# Refining a minibinder against a RelE/ParE family toxin

The target is a type II toxin-antitoxin system RelE/ParE family toxin from Chitinophagaceae.

Target sequence: MEKEIVWTKQAEADFWDIVTYLKECWPPEVLTRFEKALLVKTQLLQKQPSIGFKSHKHSRFRKTFVTKYYAIIYTVKKEQLVILRVVHVRMK

Starting binder: MFYKSFLTKKQEKKVLKRHKAFIKIVDKGMTDKEAMKELKKMSKPISNFSEKLIFVIKGIEYLNQ

Predicted structure:
Amino acid sequence: MEKEIVWTKQAEADFWDIVTYLKECWPPEVLTRFEKALLVKTQLLQKQPSIGFKSHKHSRFRKTFVTKYYAIIYTVKKEQLVILRVVHVRMK
Amino acid sequence: MFYKSFLTKKQEKKVLKRHKAFIKIVDKGMTDKEAMKELKKMSKPISNFSEKLIFVIKGIEYLNQ
Repeated sequence: MEKEIVWTKQAEADFWDIVTYLKECWPPEVLTRFEKALLVKTQLLQKQPSIGFKSHKHSRFRKTFVTKYYAIIYTVKKEQLVILRVVHVRMK
Repeated sequence: MFYKSFLTKKQEKKVLKRHKAFIKIVDKGMTDKEAMKELKKMSKPISNFSEKLIFVIKGIEYLNQ
């Protein structure tokens, strides 16, 4: 019923790069907001995996915002929701 | 508190046990950079996404106090 969330190794590396950057360069509430938003968004995706929008190049990949400044790129499989990347939004 | 709805009681127990172990190591005298490396290291074997993320969140909250 609910899909298992898994990270790729690249997505986990993305996460730690962001966490390290935010902890070193921004007030603590910025990092806290990112972490909580990521947890909330991934739990929502377990229940409603189609809420993200499709990638222009690849219909299997979806993207959804975590915060104003970060998004996850993910794909949906039968039993798993696979987080492929965590990326900074360039428009900001 | 906020995280309670994301874990079963069994999962919460596992995360809290690991969190207490992290605190003990840090309180022996780590810098912030050392503590972040230790947090990353201790998170690595956690296979469940929610358990791993919540363990990391709790560790960072402790370091930011």

All structures and binding effects described here come from calculation, not experiment.

## The N-terminal loop and the end of helix 3

The first variant combines Y3→E, K52→M and N64→M. Binder Y3 rests on the target's K36 and L39, K52 forms a salt bridge with target E12, and N64 hydrogen-bonds to target K23 beside P28. Predicted affinity falls sharply. M64 lies against target K23, P28 and L31, but E3 and M52 make no steady contact. The added packing probably cannot repay the lost ring and polar links.

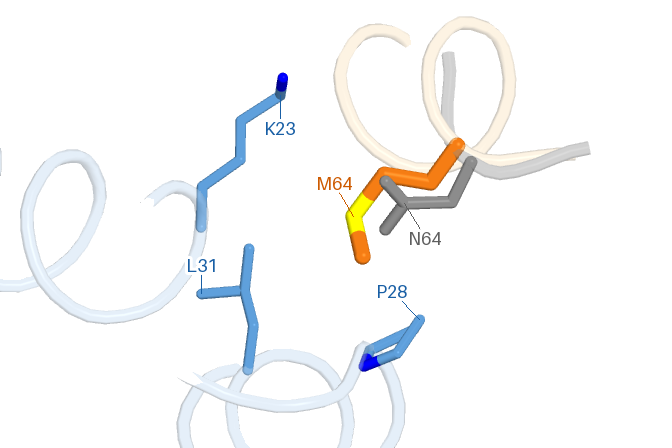
N64→M beside target K23, P28 and L31, with the old side chain gray, the new one orange and target residues blue. Here and below, any dashes link polar atoms that lie close in one sampled model; the discussion ignores those that don't recur across predictions.

Next come F6→M and N64→D, replacing the ring that covers target L39, V40 and Q43 and the amide bonded to target K23. The pair is expected to hurt. D64 gains a salt bridge with K23, but M6 misses V40, and binder I54 loses target L39. Thinner nonpolar cover may outweigh the new charge pair.

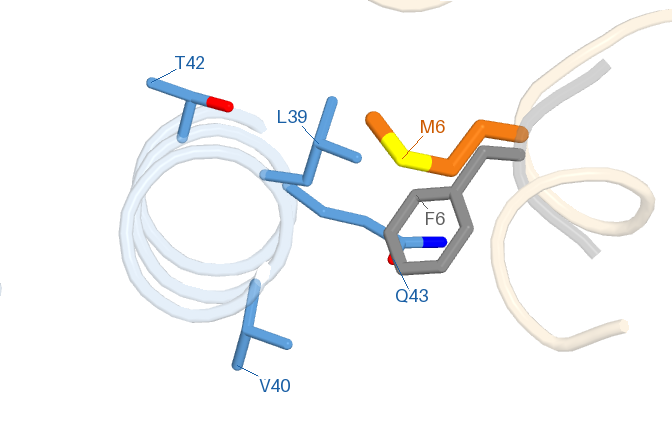
F6→M near target L39, V40, T42 and Q43.

H19→A, T31→S and P45→S alter binder residues with no steady target contact. The calculation shows no real preference. The replacements also stay clear of the target, which likely explains the tolerance.

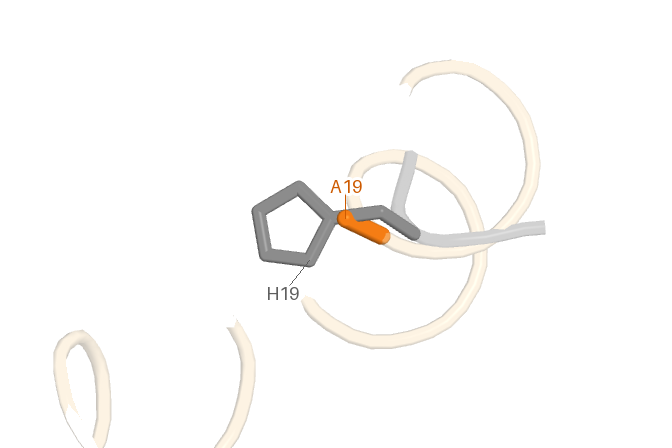
H19→A, with no target residue near enough to draw.

## Around the target's tryptophans

K40→Y and L63→D replace a helix 2 lysine lying on target W16 and a helix 3 leucine grazing target K23. This variant is far less likely to bind, by the model. It finds no reliable placement on the target, so contacts cannot show which edit is responsible.

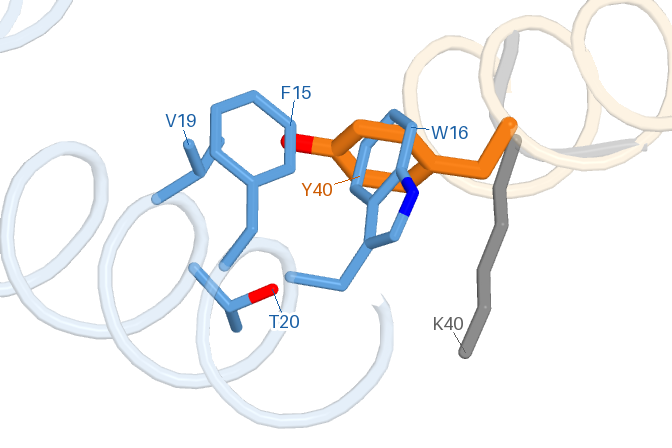
K40→Y laid onto the earlier design's pose, near target F15, W16, V19 and T20.

F49→T is paired with E61→A. Binder F49 sits against target I5, W7, T42 and I83, while E61 only brushes target K36. Predicted affinity rises, and this becomes the running best. T49 keeps I5, W7 and T42 and adds a hydrogen bond to W7, while A61 makes no steady contact. A small hydroxyl-bearing residue may suit the indole's edge, though removing the glutamate could also contribute.

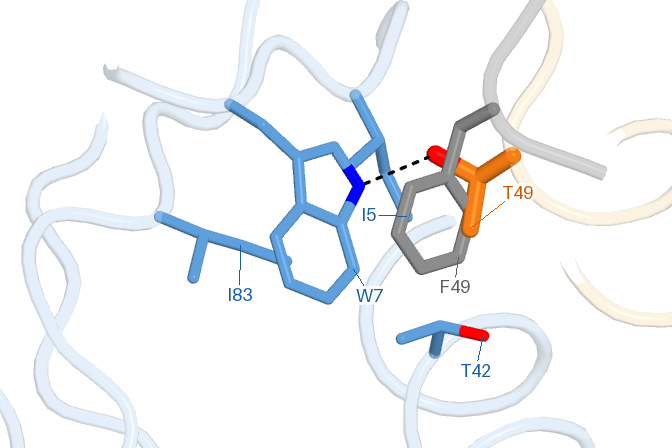
F49→T among target I5, W7, T42 and I83.

With those edits in place, F2→R and K52→I remove a ring resting on target K36 and the salt bridge to target E12. The calculation strongly disfavors them. No dependable pose emerges. Arginine near a lysine could be repelled, but that is conjecture.

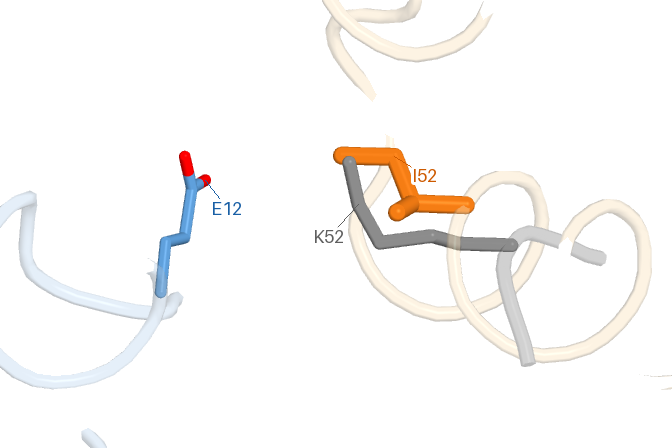
K52→I beside target E12.

Y3→S and L39→F change a tyrosine now just skimming target L39 and the binder's own L39, which leans on target W16. The result is a much poorer predicted binder. F39 still meets W16 and S3 touches nothing steadily, but the binder shifts and N64 loses its hydrogen bond to target K23. The larger ring may not fit without moving the helices.

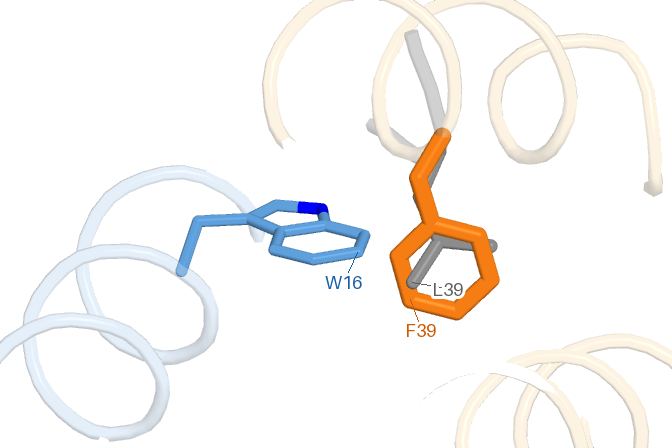
Binder L39→F against target W16.

K52→Y and N64→Q revisit the salt bridge to target E12 and the hydrogen bond to target K23. Together they are expected to help, and both enter the running best. Y52 packs against target F15 and hydrogen-bonds to W16. Q64 only lightly touches target K23, P28 and L31, while binder I60 gains contact with K23. Tyrosine plausibly suits this aromatic patch by offering both a ring and a hydroxyl, although its effect is not isolated.

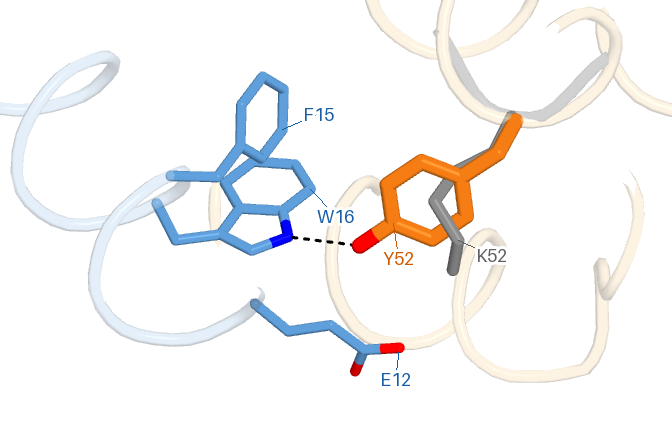
K52→Y with target E12, F15 and W16.

In S43→T and T49→I, the binder's serine barely reaches target W16, and its threonine contacts target T42 and hydrogen-bonds to W7. Predicted affinity drops steeply. The binder adopts a different pose, with I49 against target W7, E12, F15 and W16, and T43 grazing K23. Isoleucine lacks threonine's hydroxyl, so a bond that helps position the binder may have been lost.

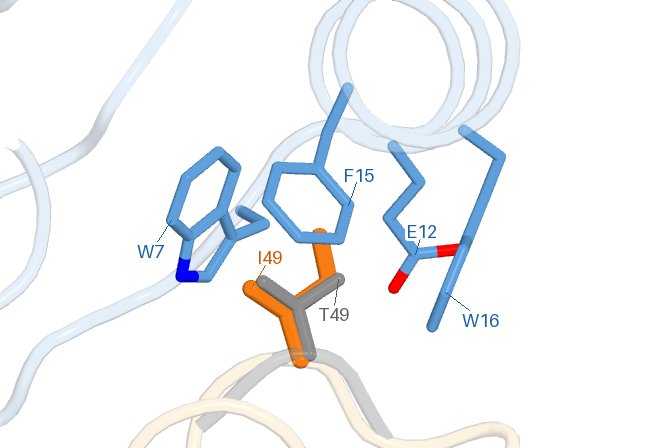
T49→I near target W7, E12, F15 and W16, with the old binder laid onto the new pose.

## Helices 2 and 3 along the target's helical face

I54→V and I57→Q alter binder residues touching target L39 and E35, respectively. Predicted affinity holds about level, so neither is kept. Both contacts survive, and binder F6 gains a backbone hydrogen bond to target Q43. These sites seem to accept a shorter branch and a polar side chain.

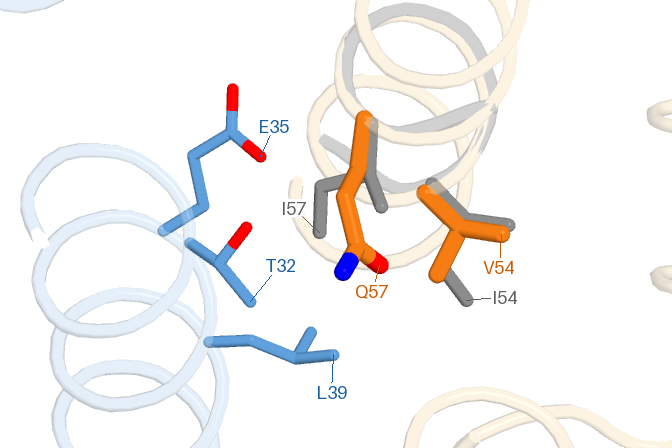
I57→Q and I54→V near target T32, E35 and L39.

K40→F and L53→W put rings in place of the lysine on target W16 and the leucine nestled among target F15, L38 and L39. The pair is expected to hurt badly. W53 additionally reaches target W7 and hydrogen-bonds to T42, while F40 moves to W7, E12 and F15. However, the pose shifts: binder D32 and M36 lose target K23, binder L39 leaves W16, and binder K37 approaches the like-charged target K9. The extra bulk seems to gain local contacts by dislodging helix 2.

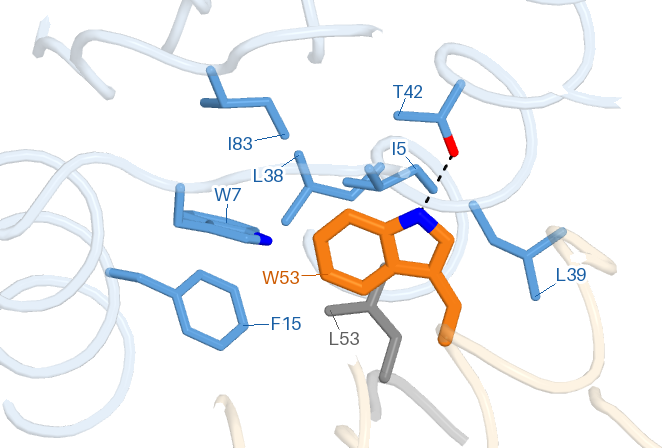
L53→W amid target W7, F15, L38, L39 and T42.

L39→I and K40→Y both change binder residues that lie on target W16. The model rates this variant much less likely to bind. I39 has no steady contact, and Y40 turns to target E12, hydrogen-bonding to its backbone. As the binder shifts, D32 and M36 leave target K23, and T49 trades its bond to target W7 for one to T42. The original pair probably helps seat helix 2.

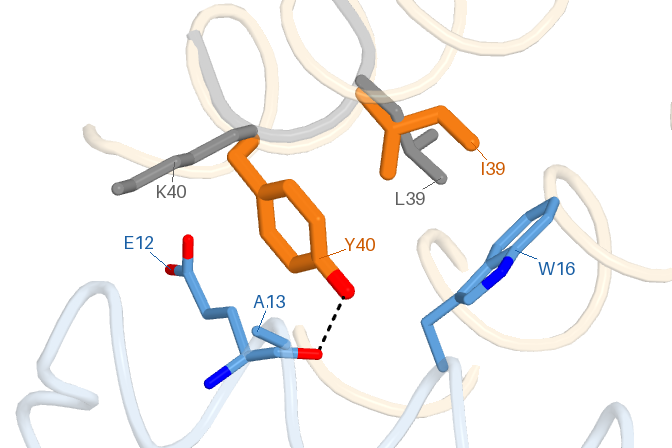
K40→Y and L39→I near target E12, A13 and W16, with the old binder laid onto the new pose.

The next variant carries K40→F, I57→H and I60→S. The old residues touch target W16, E35, and the K23–L31 patch, respectively. It is a far poorer predicted binder. With no trustworthy pose, the cause is unclear, though it shares a ring at position 40 with earlier heavily disfavored variants.

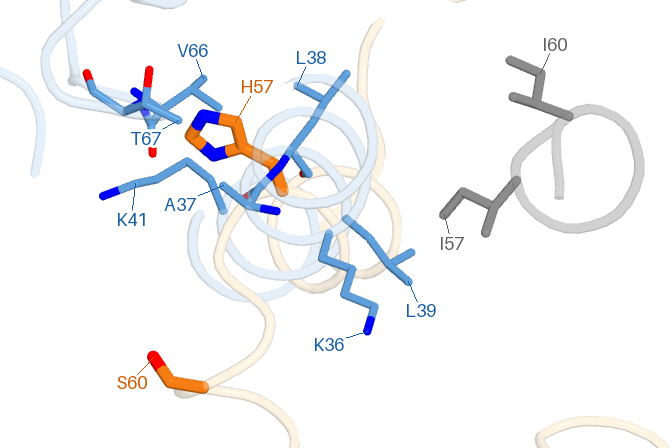
I60→S and I57→H laid onto the earlier design's pose, near target K36, L38, L39 and K41.

K40→R and I54→V again edit the binder's contacts with target W16 and L39. The calculation finds little difference, and the running best stands. Both contacts persist. Like lysine, arginine is long, flexible and positive, and can lie along an indole, which may be why it is tolerated where rings appear not to be.

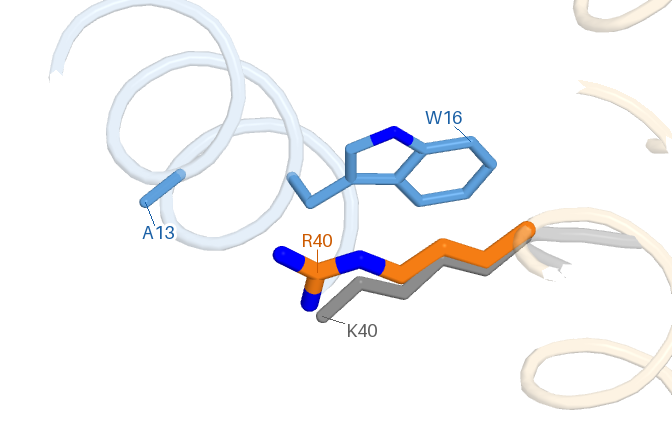
K40→R beside target A13 and W16.

## The N-terminal loop and the patch around target E35

F2→W enlarges the ring on target K36, while L16→M changes a helix 1 residue with no steady target contact. Predicted affinity is essentially unchanged, and the edits are not carried forward. W2 extends to target L39 and M16 stays off the interface, so wider coverage here apparently adds little.

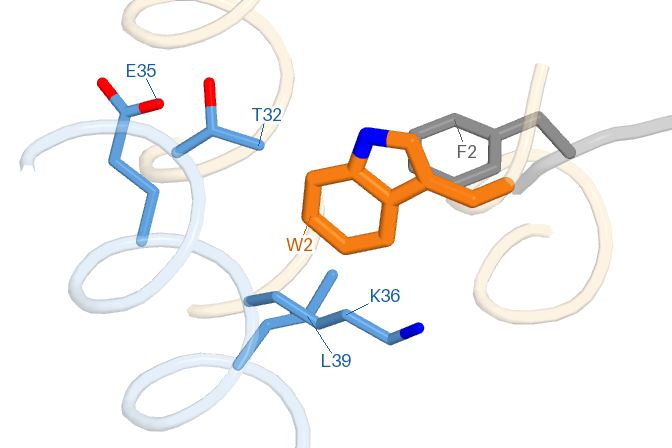
F2→W near target T32, E35, K36 and L39.

F2→W is then combined with S5→K and I60→T. Binder F2 lies on target K36, S5 grazes target Q43, and I60 contacts target K23 and L31. The calculation favors this variant, which becomes the running best. W2 again spans K36 and L39, and K5 makes no steady contact. T60 keeps L31 and hydrogen-bonds to target E35, while binder I57 gains target L39. Since F2→W made little difference before, threonine's mix of methyl and hydroxyl is a plausible source of the gain, but S5→K cannot be excluded.

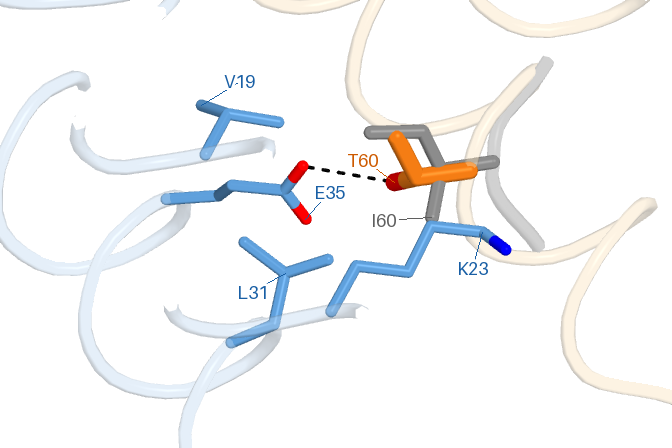
I60→T among target V19, K23, L31 and E35.

## What the target wants from a binder

The best design overall carries F2→W, S5→K, F49→T, K52→Y, I60→T, E61→A and N64→Q. It is a far better predicted binder than the start, and its interface is modelled with confidence.

Final binder: MWYKKFLTKKQEKKVLKRHKAFIKIVDKGMTDKEAMKELKKMSKPISNTSEYLIFVIKGTAYLQQ

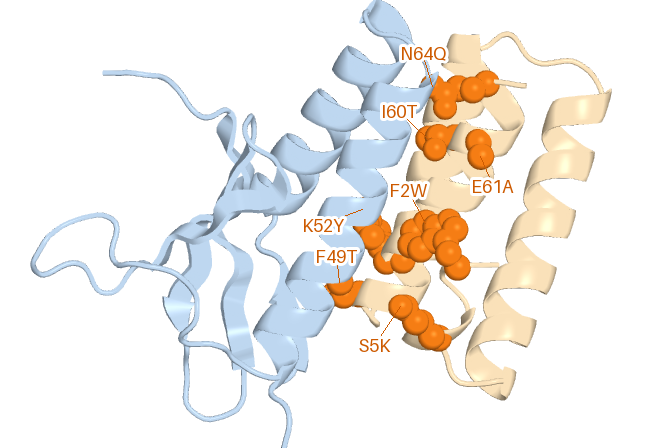
The final complex, with the target pale blue, the binder pale orange and side chains that differ from the start as orange spheres.

The predictions favor a nonpolar center on helix 3, with binder L53, I54, V56 and I57 covering target F15, W16, L38 and L39. Valine at 54 and glutamine at 57 are tolerated. Around that center, they favor side chains that both pack and hydrogen-bond: T49 at target W7, Y52 at F15 and W16, and T60 at L31 and E35. Q64 extends the contact to target K23 and P28.

On helix 2, the favored designs keep D32 and M36 against target K23, with leucine at 39 and lysine or arginine at 40 against W16. In the N-terminal loop, they keep aromatic residues at 2 and 6 over target K36, L39 and Q43.

The calculations argue against rings at binder 39 or 40, tryptophan at 53, isoleucine at 49, and aliphatic residues at 52, although each was tested only alongside other edits. Above all, they disfavor gaining local contacts at the price of moving the binder off its seat.